Student: The target site includes a lone phenylalanine, on a loop near the end of the chain. The protein is an Lrp/AsnC family transcriptional regulator from Microbacterium.

Target: MTIASKNPQQASLDDVDRAILAALLEDGRMTNAALAARVGVAESTCAYRVRALRAAGVIETITARLDLAAIGRPIQAVVKVHLSSHSRVHIDELFDRLVEIPGALSVVHVAGDNDFHLHVAVASPERLRDLILEHITSHPAVTKTETQLVFEVREGAGVLGPL

Starting 91-residue minibinder: DEKRFRKKLDLIDQFYEFYEYVEDELEDGDDDDEEYREELEERIEKFEKSLKKAEKAFRKYERSGEGREELEERLFELFEEAQELLNMVMR

Co-folded model of the target and the binder:
Amino acid sequence: MTIASKNPQQASLDDVDRAILAALLEDGRMTNAALAARVGVAESTCAYRVRALRAAGVIETITARLDLAAIGRPIQAVVKVHLSSHSRVHIDELFDRLVEIPGALSVVHVAGDNDFHLHVAVASPERLRDLILEHITSHPAVTKTETQLVFEVREGAGVLGPL
Amino acid sequence: DEKRFRKKLDLIDQFYEFYEYVEDELEDGDDDDEEYREELEERIEKFEKSLKKAEKAFRKYERSGEGREELEERLFELFEEAQELLNMVMR
């Protein structure tokens, strides 16, 4: 990000910051010593930079990524949800309910005719049917769902490359 | 890449279990909706055929190590048929 704007308090990431972020994206449990060595800076500098990145909200969280098949959820699907009403109150209420569905990996509110897209992981096709009927189509605002089974998921190139 | 391929292969058994589940639902289903039952029977038959093709391609691959591209095509077709059947039984 360039510092040509009128908002100088926006995070301005230098090469050290970007190297720290790249290393943490590969291994979020990297020790401060390992991170500092990887990036080529003193440990005190690295620790300060990591704290600053957290304080600025550039690093939101560090979490585990699970093998879904290994935890018994090998079936993934994308569920498109159509609503009868687009009032903000009904949208917000449904959004809150959808994010609480066991097995929901993400819920996206999109523009256009399809209001929500859910990415879900479940144990079996029968369980997917149960999830949709019990938690989604049972809601009176939902008029229709369309489900696509996920054949494969790959990680994208990420966000630290060129804009 | 090999791990992702193996995950897809492991799902063949899951889809056989789904086939059996839907077959049981057909036997226990509402006899008053003949049009739905006929449509469901046709969809189940298509799903079963795709399962058999995928299993045949898998056994060929397992024996010889050859035919991975064909196996992946059969698996994709199986996923498509499973998806169509799933959407039908949710209506």

How do they meet?

Tutor: Every structure and outcome here comes from a predictive model, not from measurement. Binder helices 1 and 3 flank that phenylalanine, the target's F151. Helix 1 also covers target P74, I75 and P125, while helix 3 follows the target strand from T147 to L149. Mutations are always in the binder, and the start is our initial working design.

Student: How would binding shift with K8R, F15Y, E72D and F76K?

Tutor: It is predicted to weaken. R8 keeps lysine's contacts and Y15 adds target I75, but D72 and K76 both let go of target F151. Uncovering that ring may be the cost.

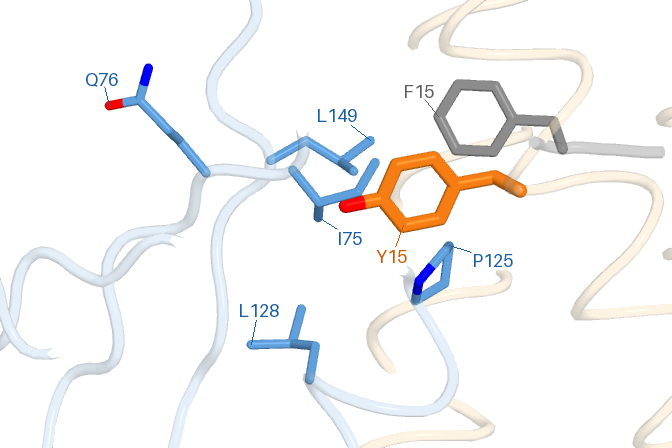
F15Y near target I75, P125 and L149, with the old side chain gray, the new one orange and target residues blue. Throughout, dashed lines are the polar contacts of just the one model drawn; only those that persist from model to model count as bonds in the text.

Student: Do K8V, F18L, E72D and F79R favour binding?

Tutor: The model strongly disfavours them. V8 and D72 leave target F151, L18 loses E126, R79 loses V150, and the binder shifts. Charged arginine probably suits this greasy patch poorly.

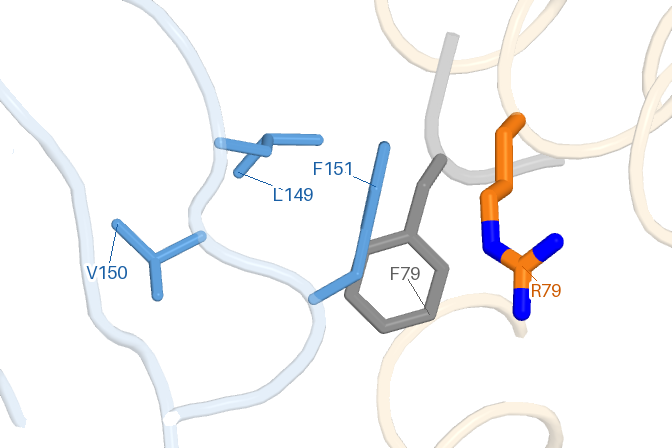
F79R beside target L149, V150 and F151.

Student: How does the E72I, L75N, L86D mutant fare against the working design?

Tutor: Far worse, by prediction. Positions 72 and 75 release target F151, and the binder moves. Position 86 trades target L128 for L149, setting a carboxylate against a leucine, which is probably costly.

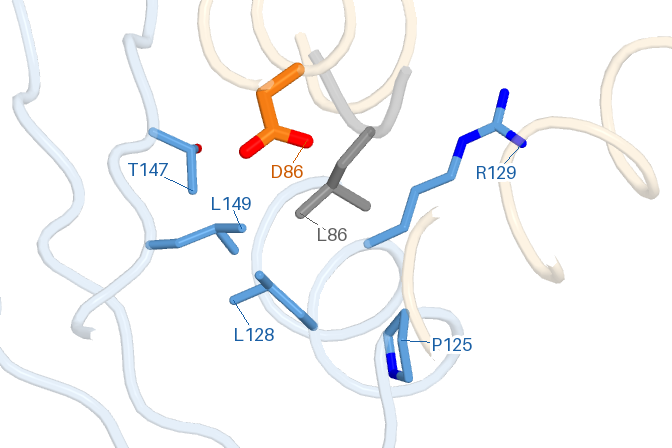
L86D with target L128, T147 and L149.

Student: What would K8N, Q14S and Q83R do to binding?

Tutor: It would likely weaken sharply, with no reliable placement left. K8 normally touches target F151 and pairs with E152, while Q14 and Q83 hydrogen-bond to the backbone of target A123 and L149. Arginine may be too bulky beside the strand.

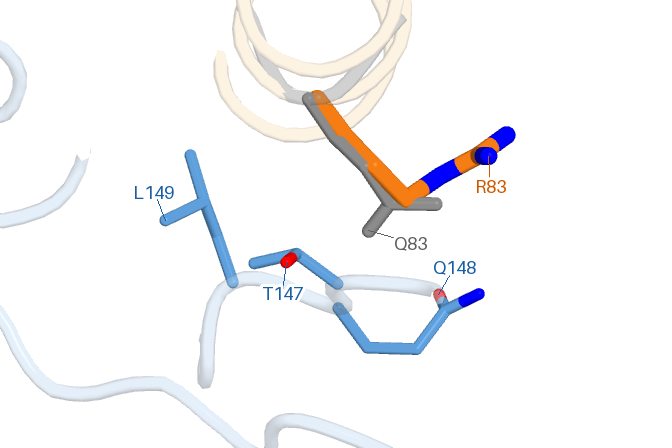
Q83R by target T147, Q148 and L149.

Student: Do Y21G, Q83N, L86I and N87D help or hurt?

Tutor: Neither, as modelled, so the working design stays. G21 gives up target E126 and R129, but N83 hydrogen-bonds to the backbone of both T147 and L149, I86 rests against those residues, and D87 keeps its bond to T147. Gains and losses may cancel.

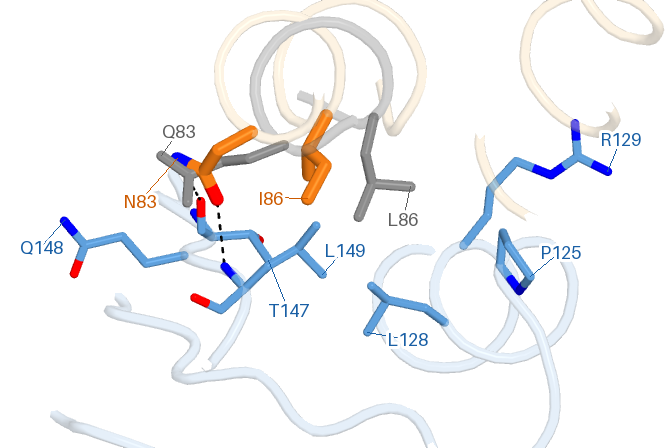
Q83N and L86I near target L128, T147 and L149.

Student: How does K7E, F18D, L86Q compare?

Tutor: It is predicted to be far worse, and cannot be docked with confidence. E7 reverses a charge that pairs with target D67, D18 removes a ring from P125 and E126, and Q86 makes the contact with L128 polar. Their effects cannot be separated.

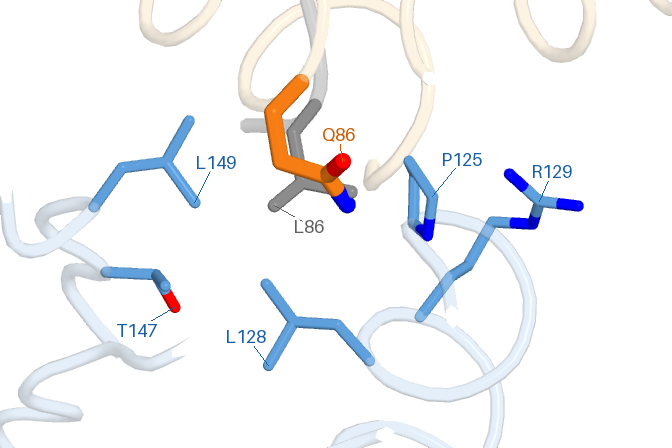
L86Q near target L128, R129 and L149.

Student: How would binding respond to Q14E, E41K, E66S and Q83N?

Tutor: It would likely weaken. Positions 41 and 66 make no lasting target contact, and N83 again bonds to the strand. E14 only grazes target A123, plausibly because glutamate lacks the amide that donates glutamine's hydrogen bond.

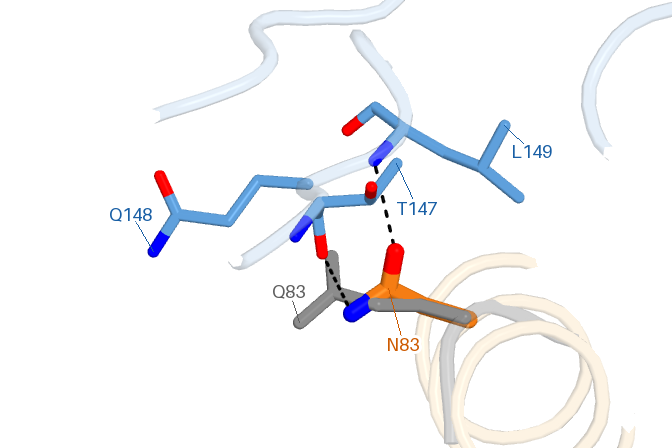
Q83N alongside target T147, Q148 and L149.

Student: Are D1Q, K7R, L11Q and L86V favourable?

Tutor: They are unfavourable in the prediction. Position 1 stays free, R7 loses the salt bridge to target D67, and V86 moves from L128 to T147 and L149. Q11 swaps nonpolar contact with target P74 and I75 for a backbone hydrogen bond, perhaps a poor exchange.

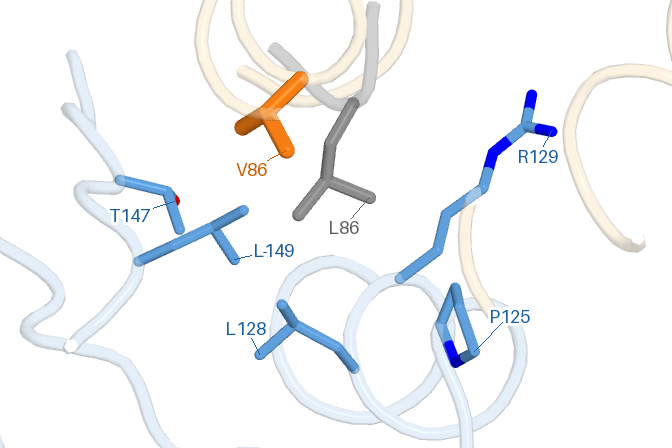
L86V with target L128, T147 and L149.

Student: How does the D1K, L11T, E17K, F79Y mutant do?

Tutor: Far worse in the model, which finds no convincing arrangement. Positions 1 and 17 have no regular target partner. Suspicion falls on T11 and Y79, which bring hydroxyls to nonpolar surfaces, target P74 and I75 for one, V150 and F151 for the other.

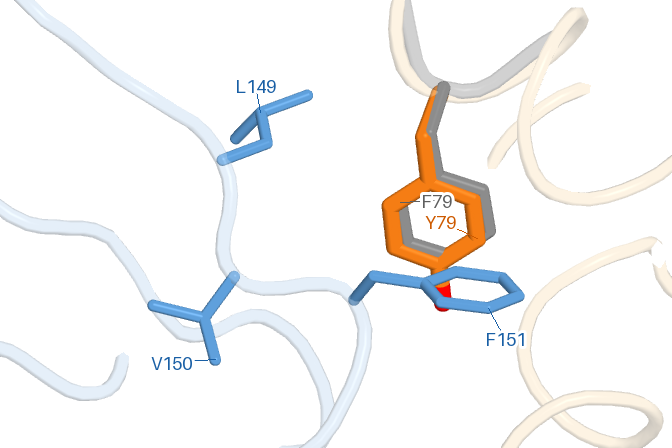
F79Y next to target L149, V150 and F151.

Student: Which way would K3N, F18D and Q83T move binding?

Tutor: It is predicted to strengthen, and this mutant becomes the working design. N3 drops the salt bridge to target D67, but D18 makes one with R129 while still touching P125. Compact T83 keeps the backbone bond to L149. Elsewhere, K8 bonds to the F151 backbone and Q14 settles against P125. F18D also appears in an earlier, much poorer mutant, so its company evidently matters.

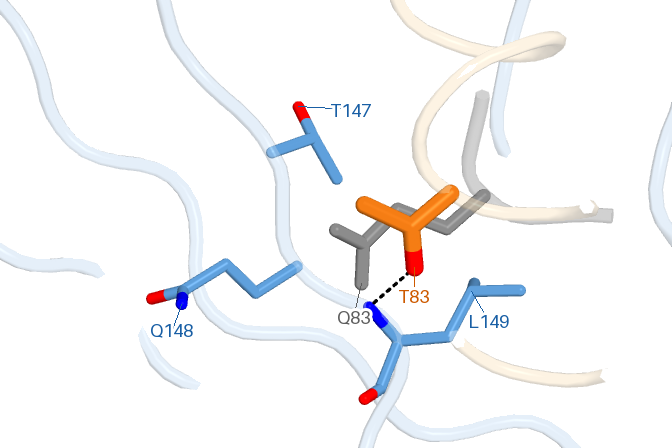
Q83T beside target T147, Q148 and L149.

Student: Do Q14N, L75Y, F79I and M90Y favour binding?

Tutor: They are computed to disfavour it heavily, leaving the placement uncertain. The original residues cover target P125, V150, F151 and the helix around I132. Tyrosines may crowd these patches, and isoleucine may not replace F79's flat ring.

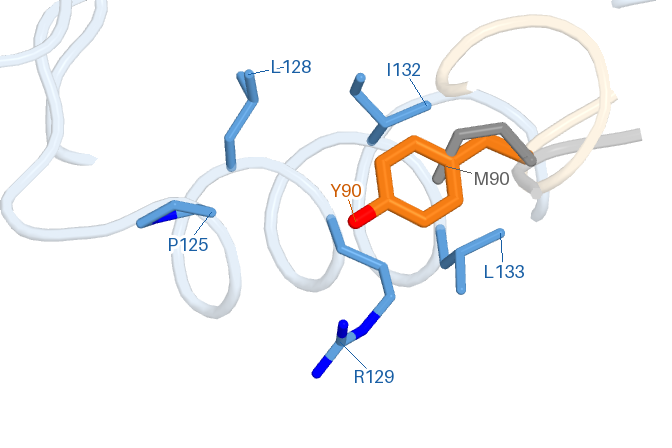
M90Y near target R129, I132 and L133.

Student: How does Q14K, D18N, L86R fare?

Tutor: Far worse, with no dependable predicted complex. K14 brings a charge to target P125, N18 forfeits the salt bridge to R129, and R86 adds a positive charge beside that same arginine. Repulsion is a plausible cause.

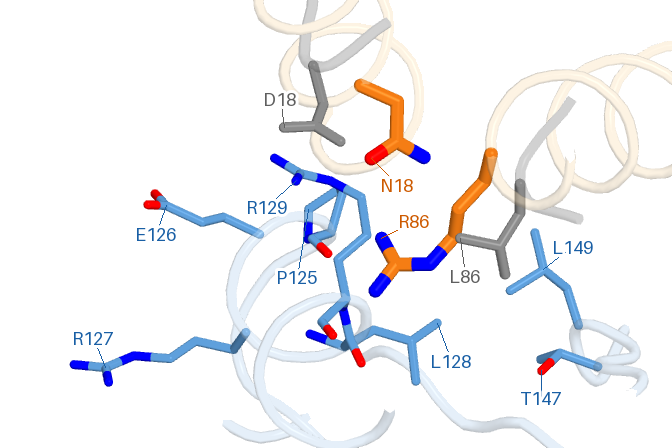
L86R and D18N laid onto the earlier design's pose, near target P125, R129 and T147.

Student: How would binding change with L11I, D18Y, E72R and E73A?

Tutor: It would probably strengthen, and these mutations are carried forward into the working design. I11 retains target P74 and I75. Y18 gives up the salt bridge but spreads across P125, E126 and R129. R72 still touches F151 and turns a like-charge encounter with E152 into a salt bridge, though target R154 is close. A73 makes no steady contact. The broader ring and matched charge could both contribute.

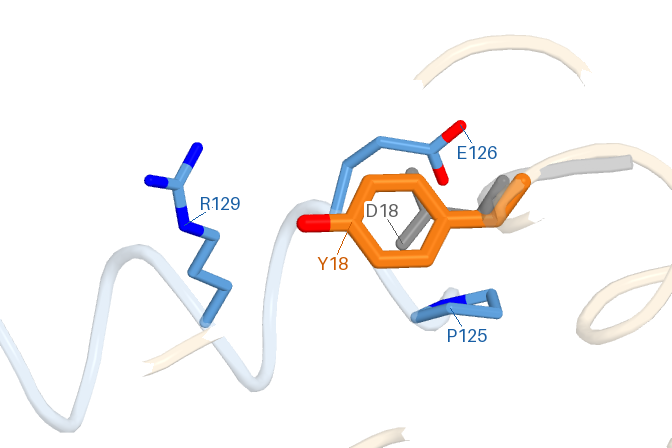
D18Y with target P125, E126 and R129.

Student: Do F15L, Y18T and F79R work for or against binding?

Tutor: Strongly against, the prediction says, and it offers no trustworthy pose. The mutations strip rings from target I75 and L149, from the P125 helix, and from V150 and F151. Losing so much nonpolar cover probably unseats the binder.

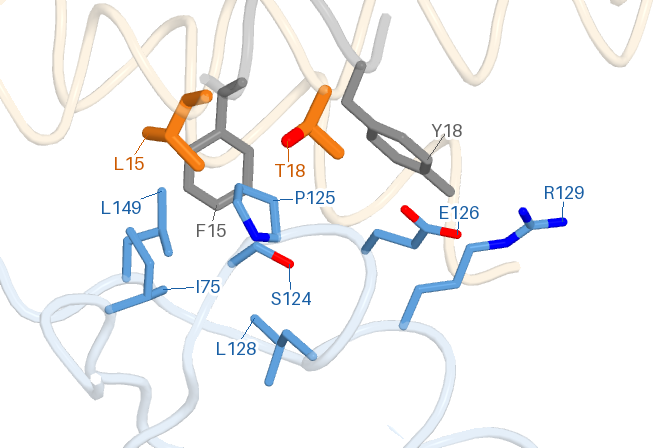
F15L and Y18T near target I75, P125, R129 and L149.

Student: How does the K8I, Q14W, T83Q mutant compare?

Tutor: It is predicted to be far worse. W14 spreads over target A123, S124 and P125, and Q83 touches more of the strand. However, I8 loses the backbone bond to F151, N87 loses its bond to T147, and I11 leaves target I75. The larger side chains may disturb the fit.

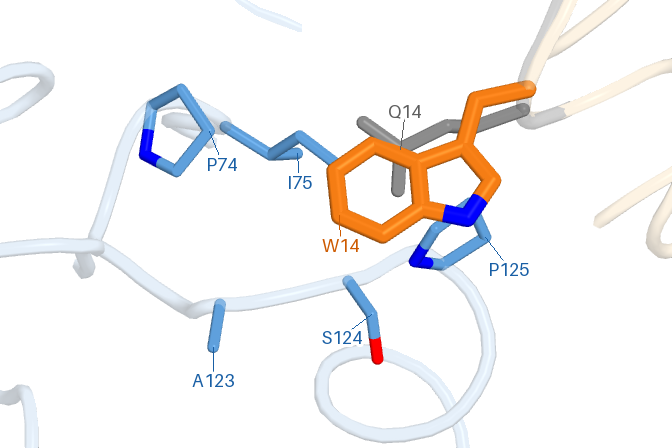
Q14W by target A123, S124 and P125.

Student: What would Y18F, T83D, L86I and M90L do?

Tutor: Binding would likely weaken. F18 keeps the same partners, D83 still bonds to target L149, and L90 adds L133. I86 leaves T147 and only brushes P125 and L128. The contacts offer no clear explanation.

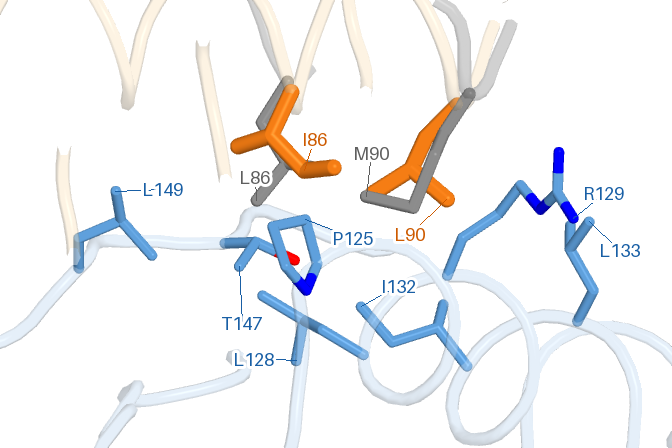
M90L and L86I near target L128, I132, L133 and T147.

Student: Are F76Q, F79M, L86F and N87W favoured?

Tutor: They are disfavoured in the model. F86 reaches widely, from target L128 to L149, and W87 adds E146 while keeping the T147 bond. But Q76 and R72 lose F151, and M79 loses V150. Thinner cover around F151 may outweigh the gains.

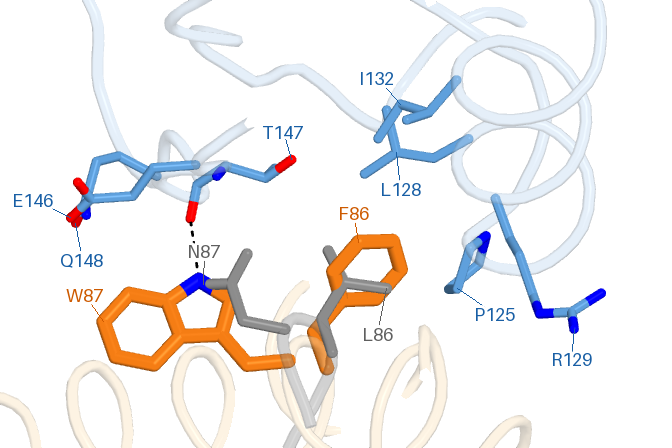
L86F and N87W among target L128, I132, E146 and T147.

Student: How does Q14A, T83N, L86I fare?

Tutor: About equally, by prediction, so the working design stands. A14 still touches target P125, N83 adds a backbone bond to T147, and I86 adds L149. These smaller or similar-sized side chains seem tolerated together.

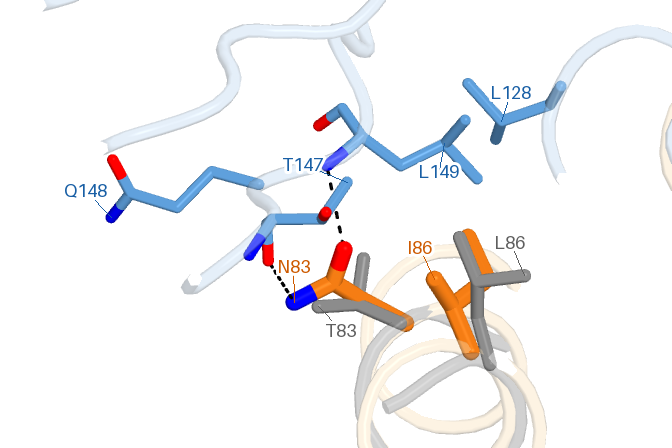
T83N and L86I beside target T147, Q148 and L149.

Student: Which design is best overall, and what does this target want?

Tutor: The one carrying K3N, L11I, F18Y, E72R, E73A and Q83T. It is predicted to bind far better than the start, with a confidently modelled interface.

Final design: DENRFRKKLDIIDQFYEYYEYVEDELEDGDDDDEEYREELEERIEKFEKSLKKAEKAFRKYERSGEGREELRARLFELFEEATELLNMVMR

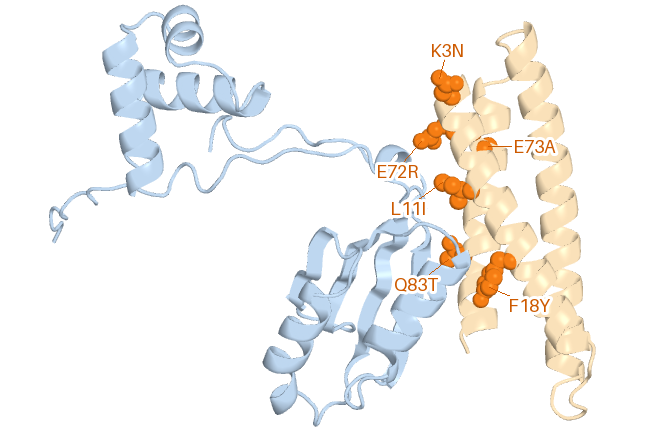
The final complex, with the target pale blue, the binder pale orange and side chains that differ from the start as orange spheres.

Tutor: Since mutations come in groups, individual preferences are inferences. The predictions favour enclosing target F151 with binder L75, F76 and F79, backed by K8 bonding to its backbone and R72 pairing with target E152. On helix 1, they favour leucine or isoleucine at 11 against target P74 and I75, phenylalanine at 15 between I75, P125 and L149, and tyrosine at 18 across P125, E126 and R129, where aspartate can also serve. Position 14 suits glutamine or alanine.

Along the target strand, they favour threonine or asparagine at 83 and asparagine at 87 for backbone hydrogen bonds, with leucine at 86 and methionine at 90 reaching target I132. They argue against uncovering F151, replacing F79, putting polar residues at 11 or 86, and placing charge or great bulk at 14.